The target is the NifB/NifX family molybdenum-iron cluster-binding protein from Gudongella oleilytica.

Target sequence: MRIGIPAEVKDINGPVSNNFGRTQYYFIYDDSNENYEFISNDAANSQGGAGVKAAQLVVDSKAEIVITPQLGENAAAVLNAANVQIYKCEDGTLMENIKLLKDGRLTLLSSIHKGYHGH

Starting binder sequence: QQLSEEEIKKIIKLLKEMLAEAEAEAKKNGGAKRRLRVRMIRRLLARAIALLLEKAEEEEHHHHHQ

All structures and outcomes here come from computational predictions of the interface, not from measurements.

What does R42T/L53Y, in the binder's second helix, do to the starting design? The mutant is a poorer predicted binder, with no reliable placement on the target. R42 originally hydrogen-bonds to the backbone of the target's A81 and rests against its A82 and N83, while L53 meets the target's V52 and N74. Threonine has less reach and tyrosine needs more room, so either could be responsible.

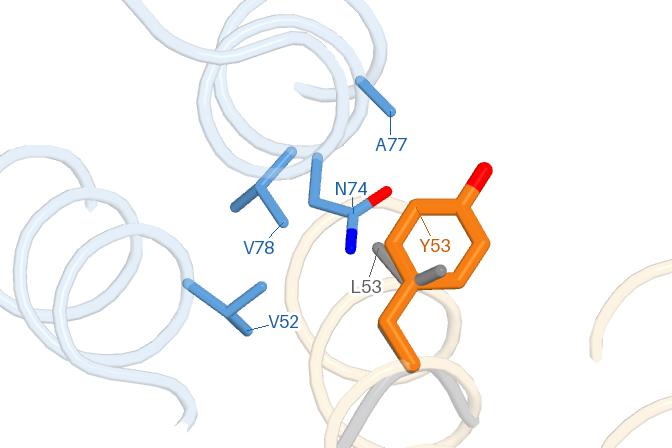
L53Y is overlaid on the earlier pose near target V52, N74, A77 and V78, with the old side chain gray, the new one orange and target residues blue. These views use one predicted model apiece and draw its polar contacts as dashes; the text counts only contacts that most of the models share.

How does R42Y/A46K fare? It comes out behind in the prediction, and its position is uncertain. Binder A46 normally sits against the target's A81 and A82, a small nonpolar patch that may not accommodate a long, charged lysine. With R42 also replaced, the cause cannot be isolated.

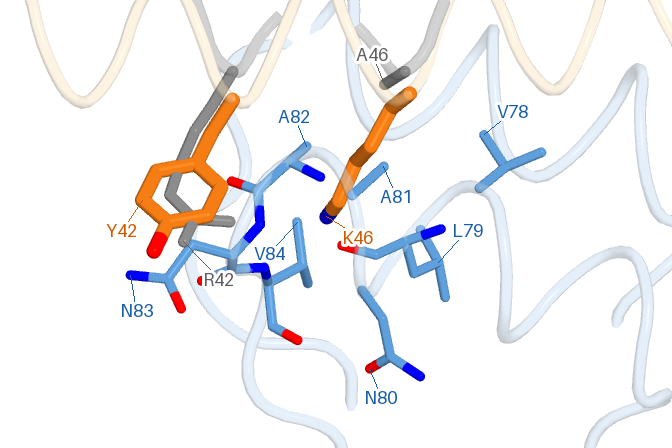
R42Y/A46K is overlaid on the earlier pose beside target residues V78 through V84.

What about A46Q alone? This change is predicted to weaken binding, and no dependable complex emerges. Glutamine is uncharged but much larger and more polar than alanine, which suggests a mismatch with the target's A81 and A82.

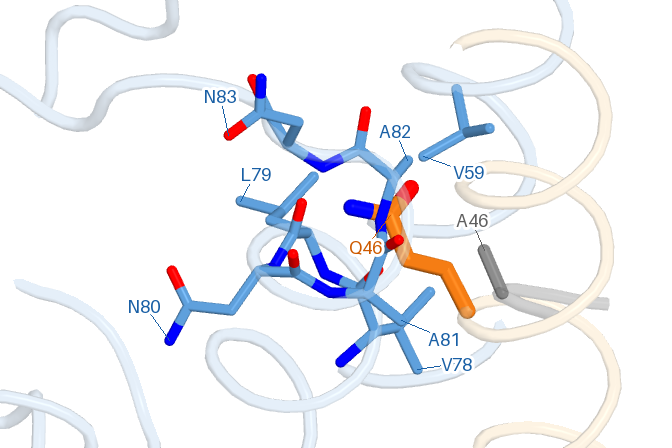
A46Q is overlaid on the earlier pose near target V59, V78, A81 and A82.

What happens with E57Q, near the end of the same helix? The mutant is a poorer predicted binder and cannot be placed with confidence. E57 hydrogen-bonds to the backbone of G49 in a target loop. Glutamine has a similar shape, but its neutral amide is probably a weaker acceptor than the carboxylate.

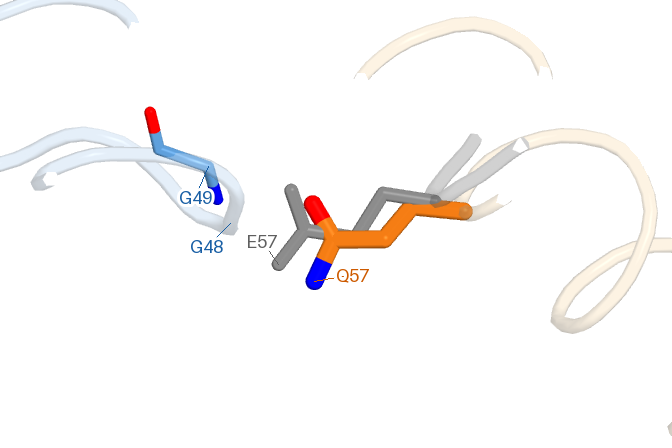
E57Q is shown with target G48 and G49.

How does R47Q compare with the starting design? It comes out behind in the prediction, without a settled binding mode. Binder R47 forms a salt bridge with the target's D60. Glutamine cannot supply the positive charge, a likely reason for the loss.

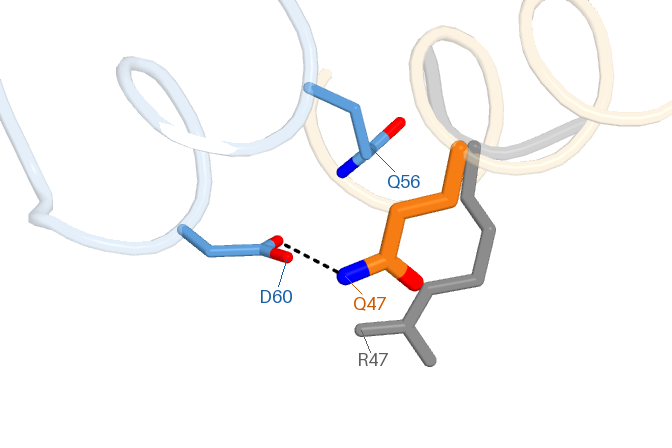
R47Q is shown with target Q56 and D60.

What is the effect of A46F? It is predicted to weaken binding, and the docking is unreliable. Phenylalanine is nonpolar, like the target's A81 and A82 that alanine touches, so size seems to matter here as well as polarity.

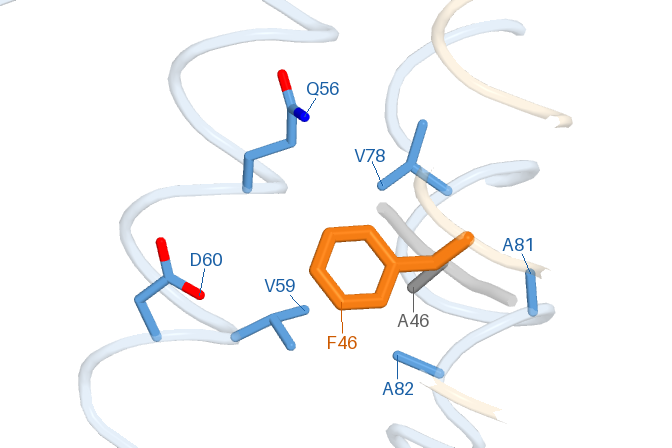
A46F is shown with target Q56, V59, D60, V78, A81 and A82.

What does M18K, in the binder's first helix, do? The mutant is a much better predicted binder and becomes the best design so far. Neither methionine nor lysine keeps a consistent contact with the target, so the contacts do not explain the gain. An indirect effect on the binder's fold is possible.

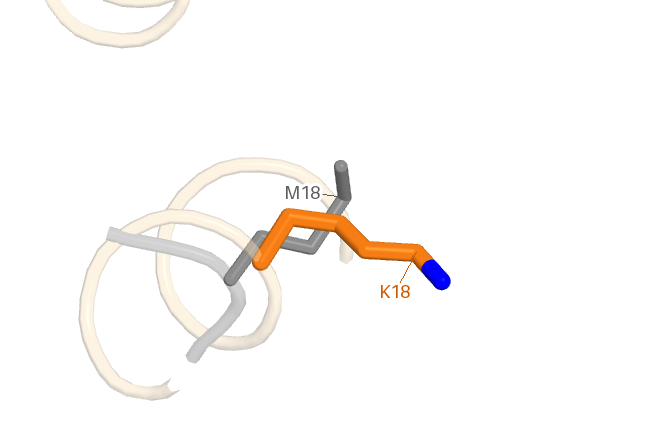
M18K is shown, with no target residue near enough to draw.

With K18 in place, how does R47H/A50I fare? It comes out far behind in the prediction, with no trustworthy placement. Histidine, shorter and mostly neutral, is unlikely to keep R47's salt bridge to the target's D60. Isoleucine adds bulk where A50 just grazes the target's V52, Q56 and V78. Either or both may be to blame.

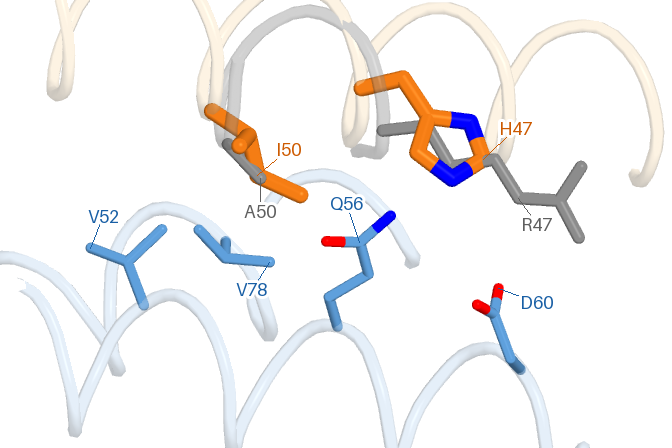
R47H/A50I is shown with target V52, Q56, D60 and V78.

What follows from R42W? This mutant is a poorer predicted binder than the best design so far. Tryptophan still lies against the target's A82 and N83, and binder I49 gains contact with the target's A81, but arginine's hydrogen bond to the A81 backbone is gone. The added packing apparently fails to compensate.

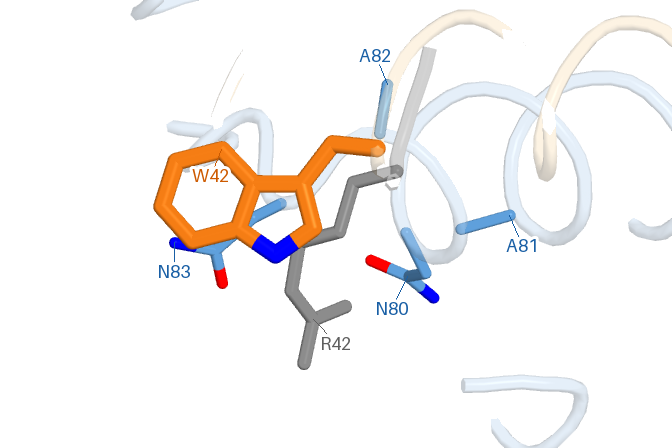
R42W is shown with target N80, A81, A82 and N83.

What does K55Q do? Predicted binding stays about the same, and the change is not kept. Although this position is on the binder's second helix, neither side chain engages the target persistently, which fits the lack of effect.

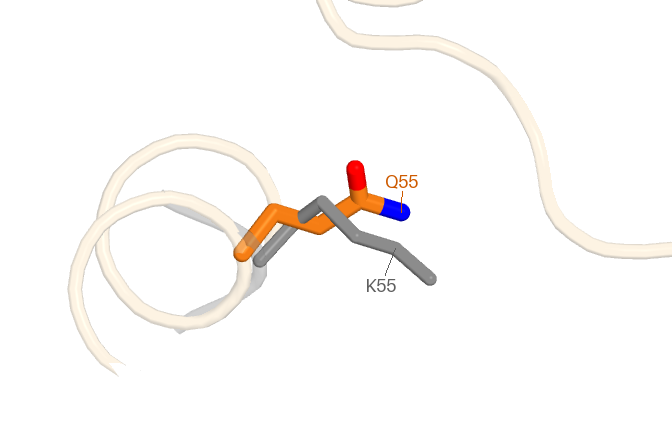
K55Q is shown, with no target residue in drawing range.

How does the binder respond to A50P? The change is predicted to weaken binding greatly, leaving the complex ill-defined. A50 lightly touches the target's V52, Q56 and V78 from within a helix. Proline lacks the backbone NH that a helix needs and probably distorts this stretch.

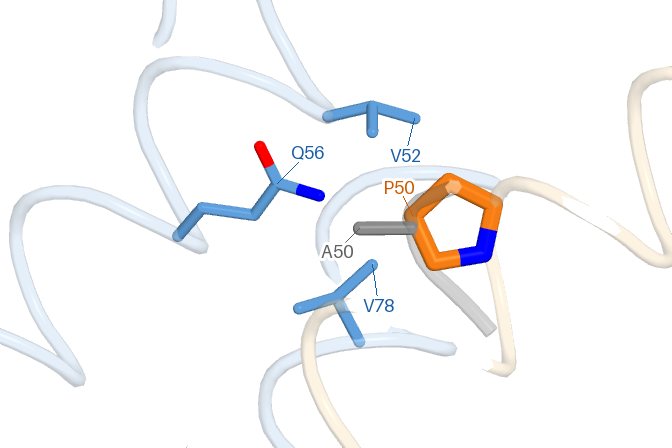
A50P is shown with target V52, Q56 and V78.

And A50V? It comes out behind in the prediction. Valine presses more fully against the target's V52, Q56 and V78, but binder R42 loses its hydrogen bond to the target's A81, A46 loses contact with that same residue, and E54 leaves the target's V52. The extra bulk seems to displace the helix, trading neighboring contacts for local ones.

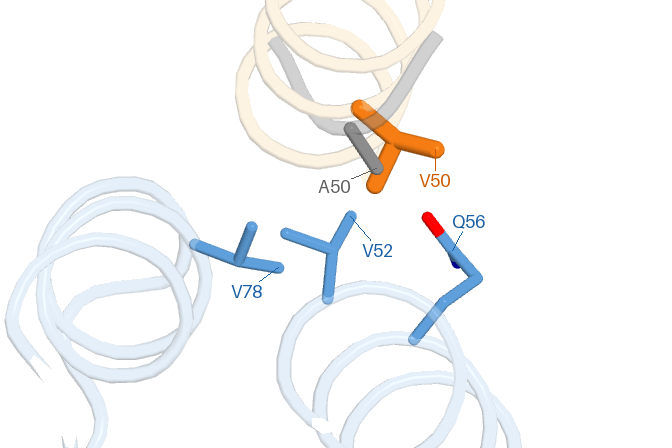
A50V is shown with target V52, Q56 and V78.

What is the result of R42I? The mutant is a much poorer predicted binder, with no convincing position on the target. Isoleucine's side chain cannot hydrogen-bond to the target's A81, and its short, branched shape may also cover A82 and N83 less well than arginine or an aromatic ring.

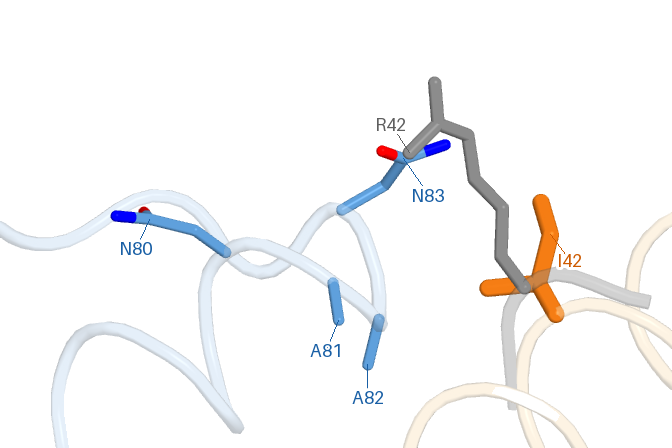
R42I is shown with target N80, A81, A82 and N83.

Where does I49R leave the design? It falls far behind in the prediction, and its placement is doubtful. Binder I49 brushes the target's V78 and A81. These nonpolar side chains offer no partner for a charge, which probably disfavors arginine.

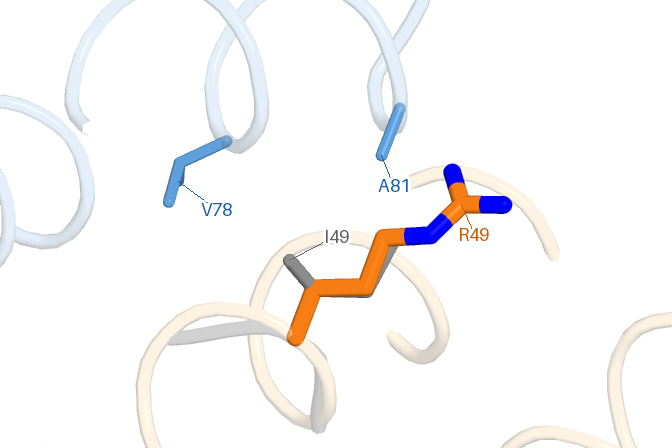
I49R is overlaid on the earlier pose beside target V78 and A81.

What happens with A46G? It is predicted to weaken binding sharply, and no reliable complex forms. Glycine removes the methyl group that meets the target's A81 and A82, and it makes a helix more flexible. In this sequence, either effect could unsettle the interface.

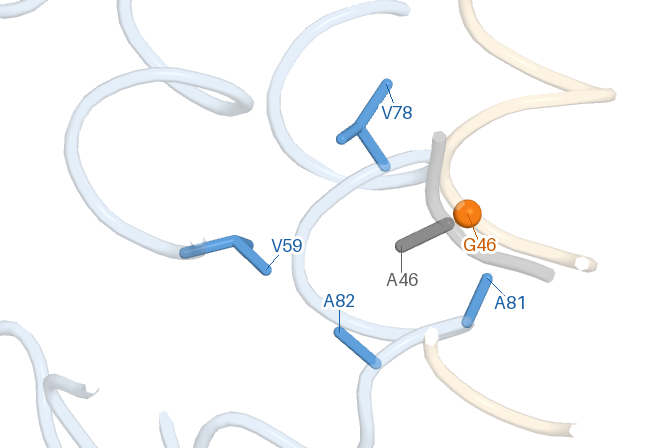
A46G is shown with target V59, V78, A81 and A82.

What about R39K, earlier in the second helix? The mutant is a better predicted binder and is now the best design so far. R39 has no lasting contact with the target, whereas K39 forms a salt bridge with E64 in a target loop. Both are positive, so the benefit probably comes from how lysine positions its charge.

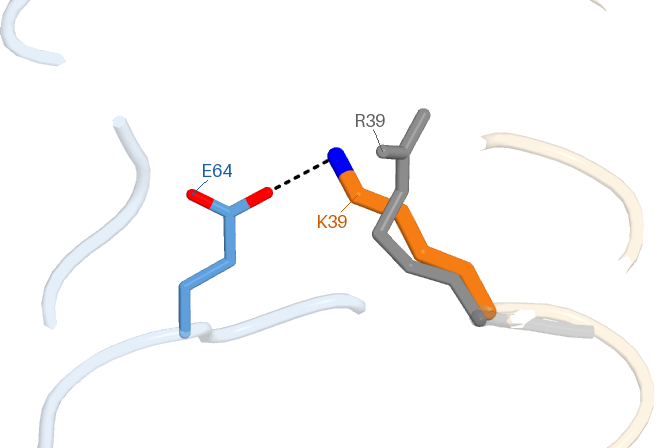
R39K is shown with target E64.

With K18 and K39 present, how does R42Y/I49V fare? It comes out ahead in the prediction, and both changes carry forward. Y42 keeps contact with the target's A82 and N83 but gives up the hydrogen bond to A81, so that bond is not essential. V49 nestles against the target's A77, V78 and A81, which I49 only skims, while binder R43 loses contact with the target's V59. The smaller valine may let the helix sit closer, but neither change is tested alone.

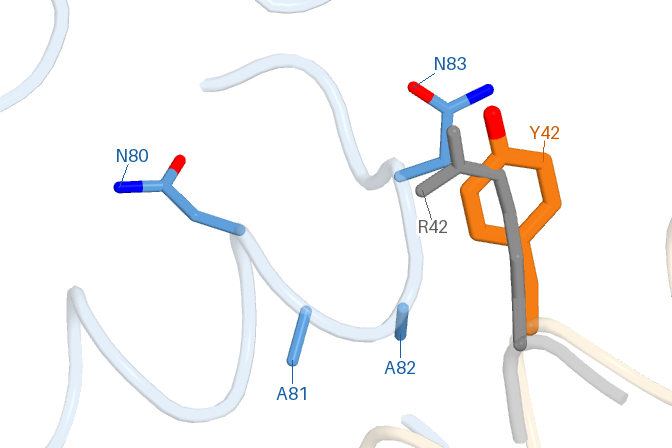
R42Y is shown with target N80, A81, A82 and N83.

What does A46G do in this background? Predicted binding is essentially unchanged, so A46 stays. Glycine makes only light contact with the target's V78, A81 and A82. Binder R43 regains the target's V59 and A50 gains its Q56, while E57 loses the hydrogen bond to its G49. These shifts may cancel out, and the contrast with the earlier A46G mutant suggests that glycine's cost depends on the surrounding sequence.

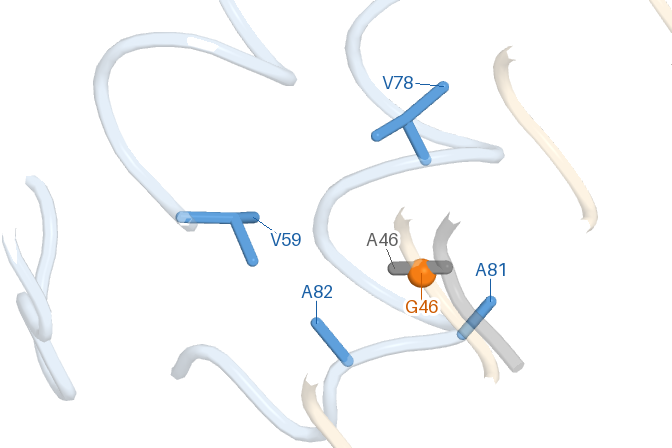
A46G is shown in the Y42 and V49 background with target V59, V78, A81 and A82.

The best design overall is M18K/R39K/R42Y/I49V, a much better predicted binder than the starting design, with a confidently modelled interface.

Final binder sequence: QQLSEEEIKKIIKLLKEKLAEAEAEAKKNGGAKRRLRVKMIYRLLARAVALLLEKAEEEEHHHHHQ

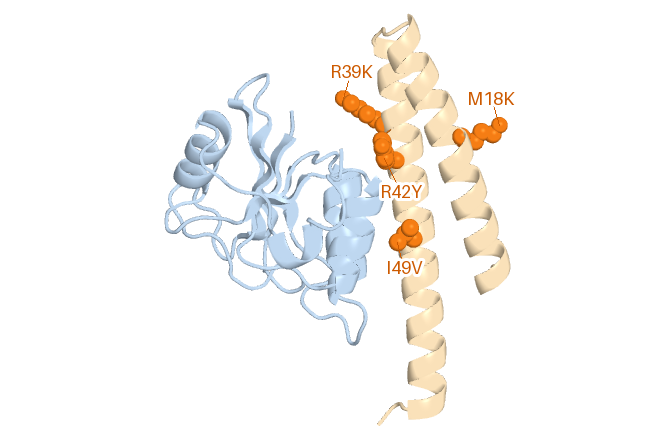
The final complex is shown with the target pale blue, the binder pale orange and the side chains that differ from the start as orange spheres.

For this target, the predictions favor a binder helix with small side chains at the center of its contact face. Alanine suits binder position 46, against the target's A81 and A82, and position 50, against its V78. Larger residues at either position and proline at 50 are best avoided, and glycine at 46 is neutral at best. Position 49 favors a compact nonpolar residue over arginine. Valine there, together with tyrosine at 42 over the target's A82 and N83, is the preferred pairing, whereas tryptophan or isoleucine alone at 42 does worse than arginine.

Around this center, the predictions favor charged partners: binder K39 for the target's E64, R47 for its D60, and E57 for the backbone of its G49. Glutamine is a poor substitute at 47 or 57. The remaining contacts, none tested individually, are binder R43 with the target's K62, L45 with its A81, L53 with its V52 and N74, and E54 with its V52. Away from the interface, binder position 55 tolerates glutamine, and lysine at 18 is strongly favored for reasons the contacts do not reveal.